Binder mutations against Drosophila CG2811

The target is the putative gamma-glutamylcyclotransferase CG2811 from Drosophila melanogaster.

Target sequence: MAEKLRMAARVFVYGTLKRGEPNHHWLTKKENGQARFLGRGKTETKFPLVVGTRYNIPFLLARPGEGNHIEGEVYEVDETMLSKLDILEDYPDYYDREQQTILMEQNETIQCWLYLIRNFPDKMLAKELLISYHNTPERPYNEKSVRTVSARDDLSY

Starting minibinder sequence: NDDEDDEIESEALEILEEALGGKGQEAEDPLERTYIAGAYNYQLHYLHAKDALKEAEENGEDEEYIAFLEEDLEISAELKDKWAQMAVDAANQ

Structure prediction before any mutation:
């Protein structure tokens, strides 16, 4: 009974955790717990999704009603996985998370956690507002191991 | 579980180092290092997907989940090769 309840959390991912994106393995490593793909969807509320810093990091900005309905993926995760995702996102100090309505491709709606930043320079809103993020050779995501400056300190880039 | 992840990480590194001619850890150029990191991550994705698909088939998981894993395997197979080649190309510039 308790083990079934641990699979109750749903997370919407729109950035580097998506299938085919650089950090997807965080969801598949057994040491991180369990994640099960539920489907593709988009946010019912519009948000600005931008690629920021010199490291090409996707950010969802906490300006509801601005930007686009954001495309992404929904996973059902256990408590261990949610805790690992909180660590990855440095929640609550860097990213925050909140429940948001996701419209699934099958036209049902579900409530999911998603991560977003609430404190950011206004100039980030001048960047291209995306519908969907993708890592590309021309705009390659730079993971932490190759960085020389903290991404948090580079938000005005 | 930890042992399985460690084995996959070691295998991914061996495969990537062979693809890079044994010189991946010596890279100093930031773009080359970024492409190497991406290639390693996609190699990990491929090996994880392969292991998960094998386990799902052995356990008789539903067809929708198996199809998801097969697609994940196909995507990661393409990306690992693409990003490894990009790293090789960057090293030769």
């Amino acid at each position: 009974m308790a083990e079934k309840l641990r699979m109750a959390a749903r997370v919407f991912v729109y950035g580097t955790l998506k299938r085919g994106e650089p950090n997807h393995h965080w969801l598949t490593k057994k040491e991180n717990g369990q994640a099960r793909f539920l489907g593709r969807g988009k946010t019912e509320t519009k948000f600005p999704l931008v690629v920021g810093t010199r490291y090409n990091i996707p950010f969802l900005l906490a300006r509801p009603g601005e930007g686009n309905h954001i495309e992404g993926e929904v996973y059902e995760v256990d408590e261990t996985m949610l805790s690992k995702l909180d660590i990855l996102e440095d929640y609550p100090d860097y990213y925050d998370r909140e429940q948001q309505t996701i419209l699934m491709e099958q036209n049902e709606t579900i409530q999911c956690w998603l991560y977003l930043i609430r404190n950011f320079p206004d100039k980030m809103l001048a960047k291209e507002l995306l519908i969907s993020y993708h890592n590309t050779p021309e705009r390659p995501y730079n993971e932490k191991s190759v960085r020389t400056v903290s991404a948090r300190d580079d938000l005005s880039y | 579980n930890d042992d399985e992840d460690d084995e996959i990480e070691s295998e991914a590194l061996e495969i990537l180092e062979e693809a890079l001619g044994g010189k991946g850890q010596e890279a100093e150029d930031p773009l080359e290092r970024t492409y190497i990191a991406g290639a390693y991550n996609y190699q990990l994705h491929y090996l994880h997907a392969k292991d998960a698909l094998k386990e799902a088939e052995e356990n008789g998981e539903d067809e929708e989940y198996i199809a998801f894993l097969e697609e994940d395997l196909e995507i990661s197979a393409e990306l690992k090769d693409k990003w490894a080649q990009m790293a090789v190309d960057a090293a030769n510039q």

All structures and changes in binding described here are computed predictions, unconfirmed by experiment.

Q: The first trial is E9V/H45Y. Binder Glu9, in helix 1, forms a salt bridge with target Lys29. Binder His45, in helix 2, lies against target Pro22, His24 and His25, hydrogen bonding to the last. Could these mutations tighten the predicted hold?

A: Yes, the predicted hold is tighter, and this becomes the working design. Val9 has no lasting contact, while Tyr45 touches target Gly20 and His24 and hydrogen bonds to the Gly20 backbone. This trial alone cannot separate their effects.

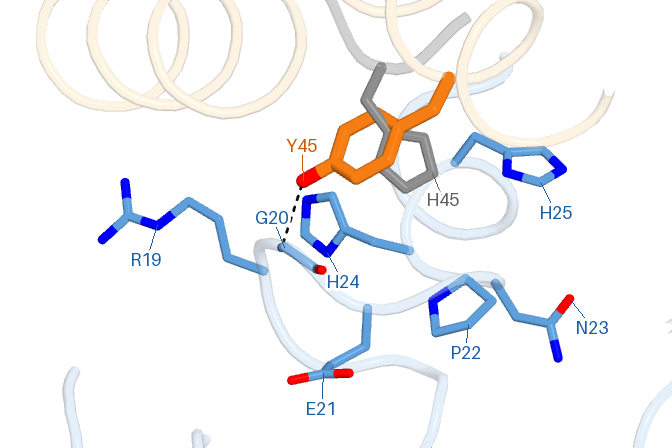
H45Y beside target Arg19 through His25, with the old side chain gray, the new one orange and target residues blue. Throughout, dashed lines are the polar contacts of just the one model drawn; some don't hold up in repeat predictions, and the text doesn't count them.

Q: In binder helix 2, Arg33 grazes target Ser145 and Val146, and Glu55 pairs with target Lys30. Does modelled binding survive R33Y/E55W intact?

A: Yes, it is predicted to stay about the same, and the working design stands. Tyr33 rests on target Val146 and Trp55 on Lys30, so packing may offset the lost salt bridge.

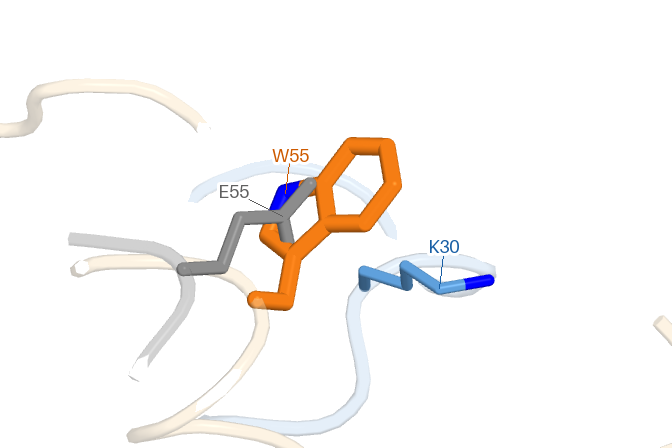
E55W beside target Lys30.

Q: Binder Trp83, in helix 3, covers target loop residues Asn135, Thr136 and Pro140. Is W83Y predicted to make the binder less effective?

A: Yes, predicted binding weakens, so Trp83 stays. Tyr83 hydrogen bonds to target Asn135 but loses the packing, suggesting that this loop favors the broader tryptophan ring.

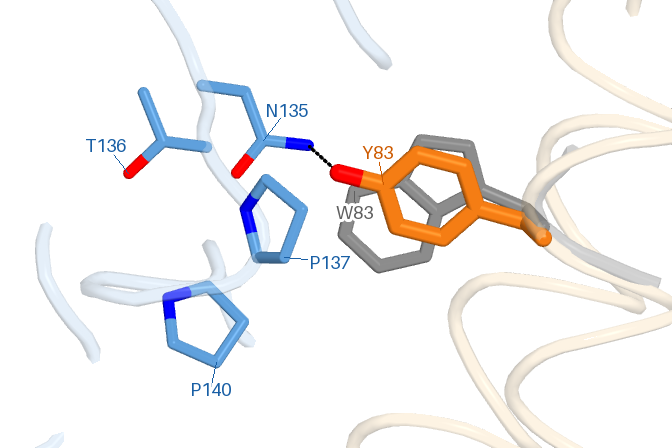
W83Y with target Asn135, Thr136, Pro137 and Pro140.

Q: Binder Tyr65, in helix 3, leans on target Arg36. Could Y65D give a tighter computed hold?

A: No, the computed hold stays similar, and the mutation is dropped. Asp65 forms a salt bridge with target Arg36 while binder Glu61 loses its own, so one charge pair may simply replace another.

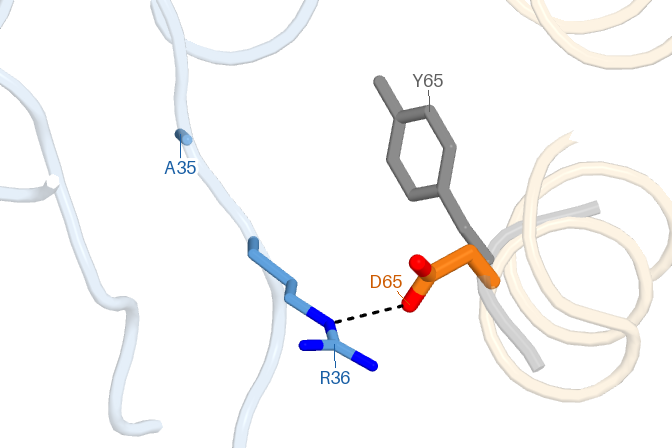
Y65D near target Ala35 and Arg36.

Q: Binder Tyr35, in helix 2, hydrogen bonds to the backbone of target Pro137 and rests against Pro140. Does predicted binding survive Y35S intact?

A: No, it weakens in the model, and Tyr35 is kept. Ser35 makes no stable contact, and neighboring Thr34 loses its grip on target Asn142. Serine is probably too short to reach the loop.

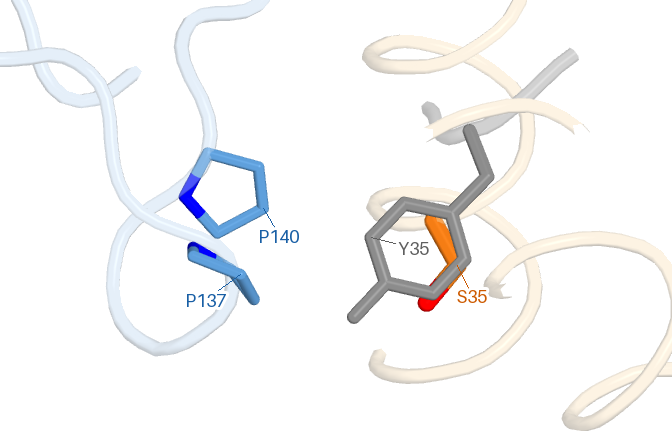
Y35S with target Pro137 and Pro140.

Q: Binder Ala37, in helix 2, touches target Glu143, and binder Tyr65 touches target Arg36. Does A37Y/Y65Q render the modelled binder less effective?

A: No, it is predicted to be about equally effective, and neither mutation is kept. Tyr37 reaches target Val146 as well as Glu143, and Gln65 still meets Arg36. Salt bridges lost elsewhere may cancel any gain.

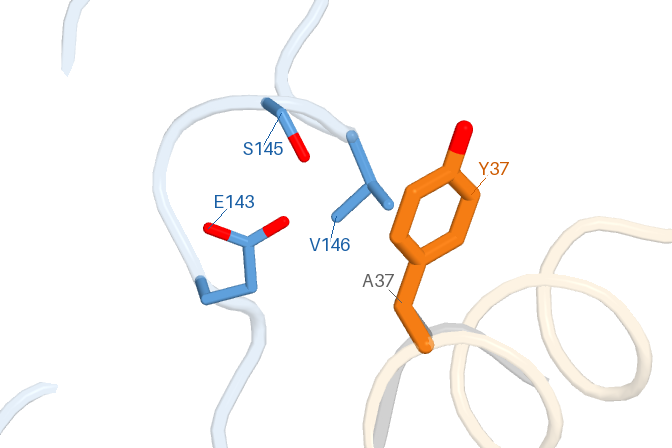
A37Y beside target Glu143, Ser145 and Val146.

Q: Binder Glu61, in a loop, forms salt bridges with target Lys4 and Arg36, while binder Trp83 covers target Asn135, Thr136 and Pro140. Could E61D/W83A tighten the predicted hold?

A: No, the predicted hold is far looser, and the pair is discarded. Asp61 has no steady partner, Ala83 only brushes target Pro137, and the binder shifts position. Losing the large ring plausibly matters, as with W83Y, but the shorter acid may contribute.

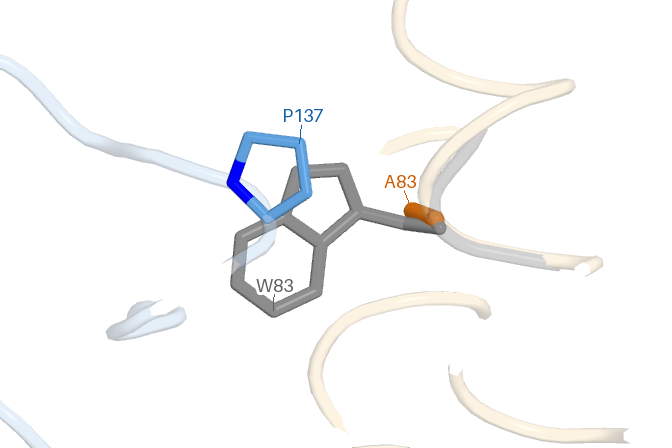
W83A near target Pro137, with the old binder laid onto the new pose.

Q: Binder Ala37 sits against target Glu143. Does computed binding survive A37F intact?

A: Yes, computed binding is about the same, and Ala37 stays. Phe37 touches target Val146 instead of Glu143. The site seems to have room for a ring without rewarding one.

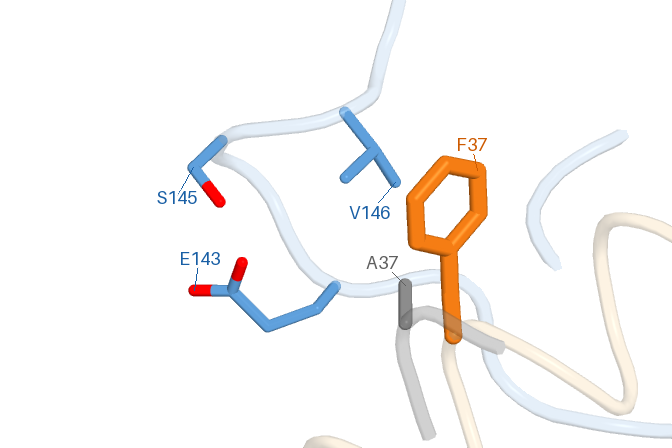
A37F with target Glu143, Ser145 and Val146.

Q: Binder Thr34, in helix 2, touches target Pro140 and hydrogen bonds to Asn142, on the loop that binder Trp83 also covers. Is T34G/W83Y expected to make the binder less effective?

A: Yes, predicted binding is weaker, and neither mutation is kept. Gly34 scarcely reaches the loop, Tyr83 rests on target Pro137, and binder Tyr35 loses its loop contacts. W83Y is unfavorable alone, so the cost of T34G is unclear.

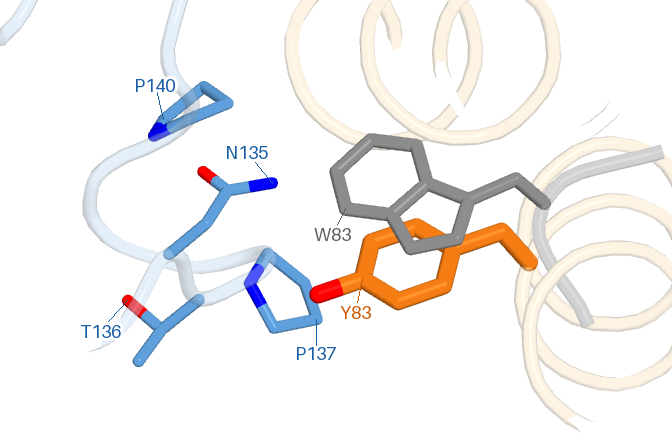
W83Y beside target Asn135, Thr136, Pro137 and Pro140.

Q: In binder helix 2, Leu31 grazes target Pro140, and Asn41 hydrogen bonds to target Glu143 and the Pro22 backbone. Could L31V/N41Q give a tighter modelled hold?

A: No, the modelled hold stays similar, and the working design stands. Val31 falls out of contact, while Gln41 keeps the backbone bond and bonds to target Asn23 in place of Glu143, apparently an even exchange.

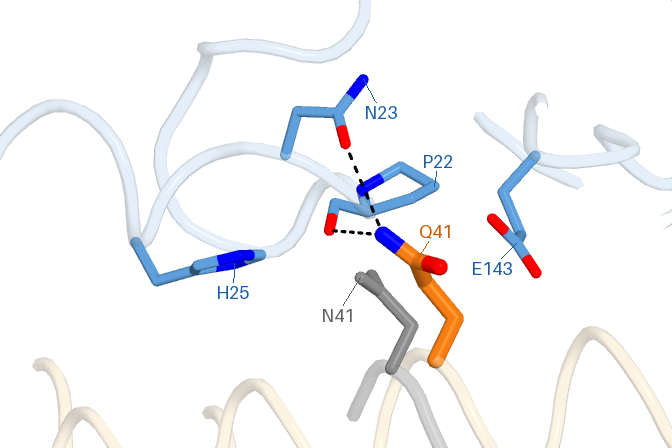
N41Q with target Pro22, Asn23, His25 and Glu143.

Q: Binder Tyr42, in helix 2, lies on target Pro22 and hydrogen bonds to Asn135. Does predicted binding survive Y42Q intact?

A: Yes, it is essentially intact in the model, though the mutation is not adopted. Gln42 makes no lasting contact, and the contacts do not explain why that costs so little.

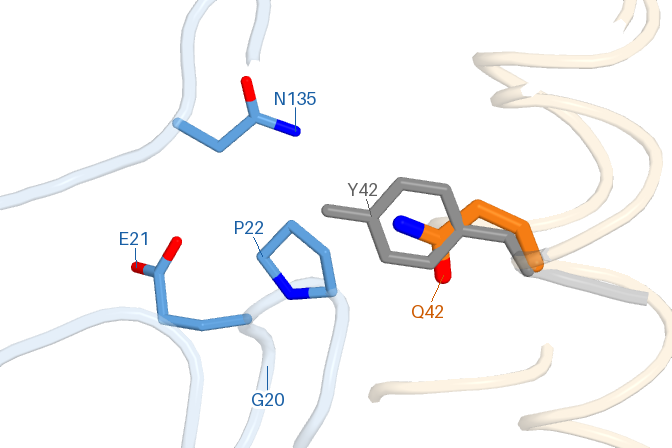
Y42Q near target Gly20, Glu21, Pro22 and Asn135.

Q: Binder Asp51, in helix 2, brushes target Lys30, and binder Phe68, in helix 3, nestles against target Arg19, Phe37 and Tyr75. Does D51E/F68W make predicted binding less effective?

A: No, the prediction is about equal, and neither is kept. Glu51 has no stable contact. Trp68 retains the old partners and adds target His24 and a backbone hydrogen bond with Arg19, yet phenylalanine may already cover this patch adequately.

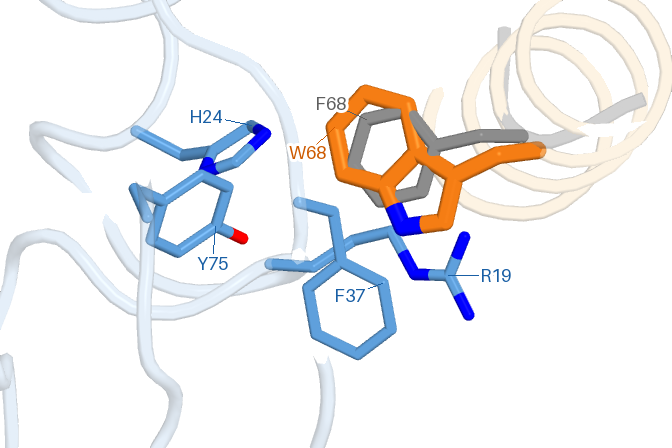
F68W among target Arg19, His24, Phe37 and Tyr75.

Q: Binder Val9 has no steady contact with the target. Could V9E tighten the computed hold?

A: Yes, the computed hold is slightly tighter, and this becomes the working design. Glu9 regains its salt bridge with target Lys29, the likely reason. Only H45Y now differs from the start, so it accounts for the first trial's gain.

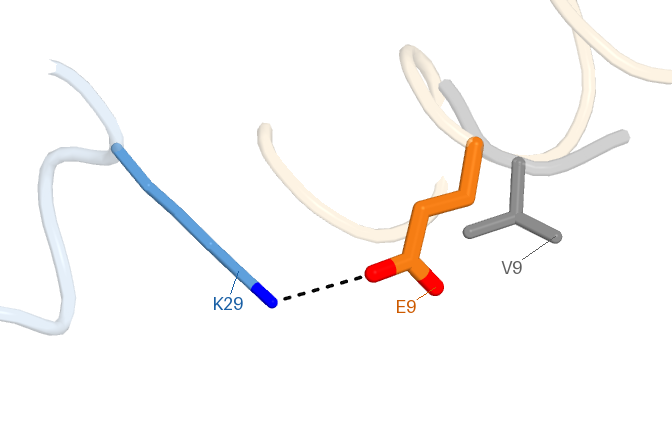
V9E beside target Lys29.

Q: Binder His48, in helix 2, touches target Lys29, while binder Ala67, in helix 3, has no regular target partner. Does modelled binding survive H48Q/A67E intact?

A: Yes, it is predicted to change little, and the pair is set aside. Gln48 still touches target Lys29 and Glu67 stays out of contact, which probably explains the tie.

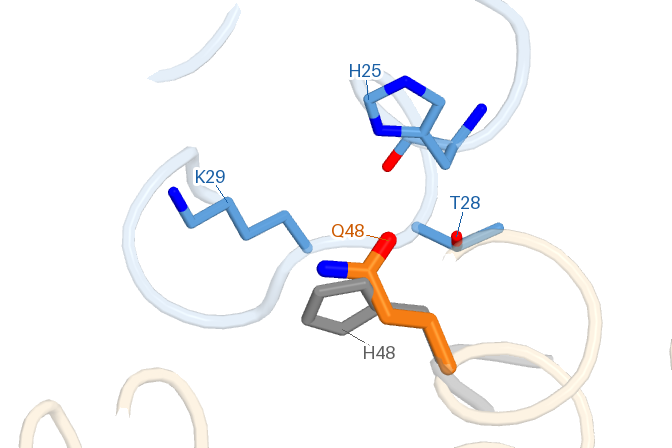
H48Q with target His25, Thr28 and Lys29.

Q: Binder Tyr45 touches target His24 and bonds to the Gly20 backbone, while binder Met86, in helix 3, rests on target Pro137. Is Y45N/M86V predicted to render the binder less effective?

A: No, it is predicted to be more effective and becomes the working design. Asn45 lies against target His24 and His25 and hydrogen bonds to the backbones of Glu21 and His25, while Val86 keeps the Pro137 contact. A compact amide that both donates and accepts hydrogen bonds may suit this backbone, though neither mutation is tested alone.

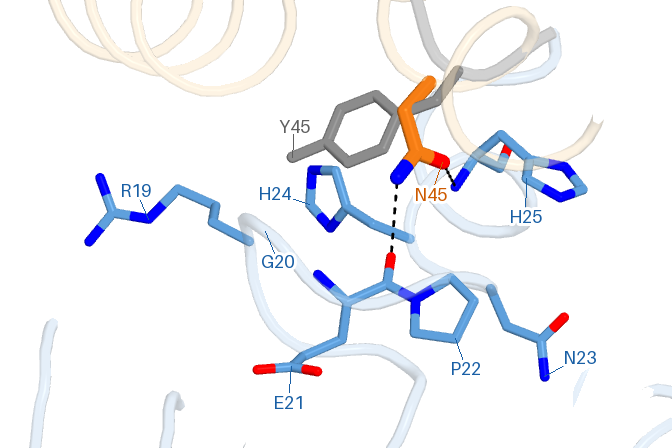
Y45N beside target Arg19 through His25.

Q: Binder His48 now touches target His25, Thr28 and Lys29, and binder Tyr65 leans on target Arg36. Could H48F/Y65I give a tighter predicted hold?

A: No, the predicted hold stays similar, and neither is kept. Phe48 meets only target Lys29, and Ile65 loses contact, suggesting that the lost packing contributes little.

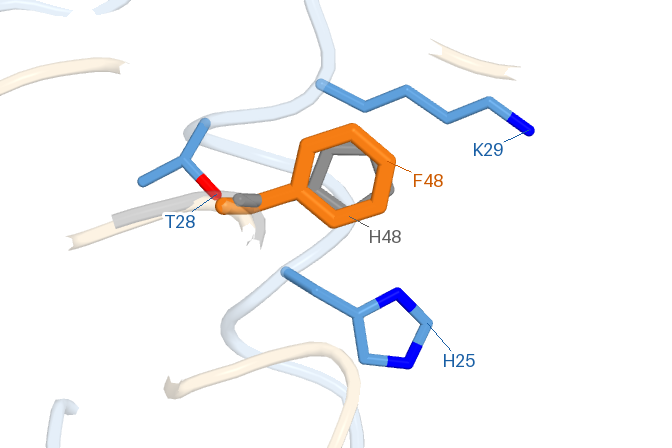
H48F near target His25, Thr28 and Lys29.

Q: Binder Glu14, in helix 1, makes no lasting target contact, and binder Val86 touches target Pro137. Does computed binding survive E14K/V86M intact?

A: Yes, computed binding is about the same, and the working design stands. Lys14 finds no partner, and Met86 touches target Pro137 as valine does. This points to Asn45 as the likelier source of the Y45N/M86V gain.

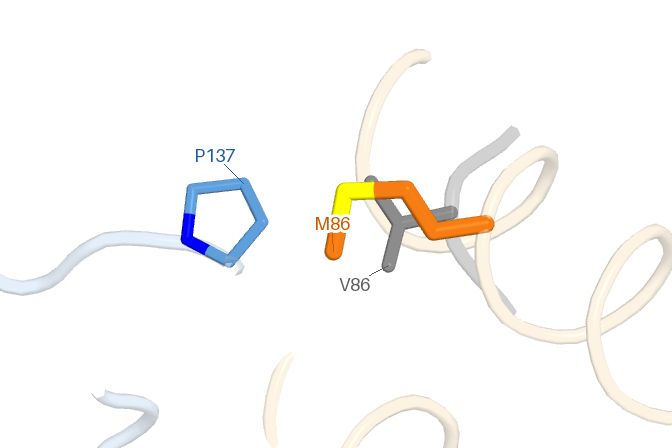
V86M beside target Pro137.

The best design overall carries H45N/M86V and is predicted to bind far better than the start.

Final sequence: NDDEDDEIESEALEILEEALGGKGQEAEDPLERTYIAGAYNYQLNYLHAKDALKEAEENGEDEEYIAFLEEDLEISAELKDKWAQVAVDAANQ

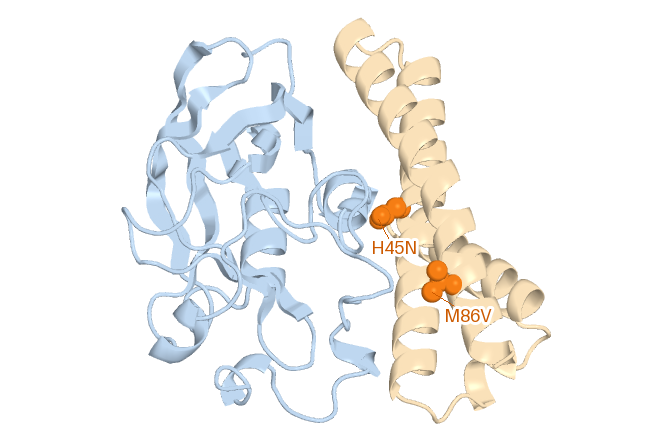
The final complex, with the target pale blue, the binder pale orange and the side chains changed by H45N/M86V as orange spheres.

The predictions favor a side chain at binder position 45 that hydrogen bonds to the target backbone between Gly20 and His25, with asparagine in the best design and tyrosine ahead of histidine. Against the target loop from Asn135 to Asn142, they favor the large aromatic rings of binder Trp83 and Tyr35, possibly helped by Thr34, with either valine or methionine at 86. Glutamate at binder position 9, facing target Lys29, adds a slight predicted benefit.

The changes to avoid are smaller side chains at binder positions 35 and 83, since every such variant weakens predicted binding. Extra bulk at 37, 55 or 68 and the substitutions tried at 41, 42, 48 and 65 appear tolerated but bring no predicted gain.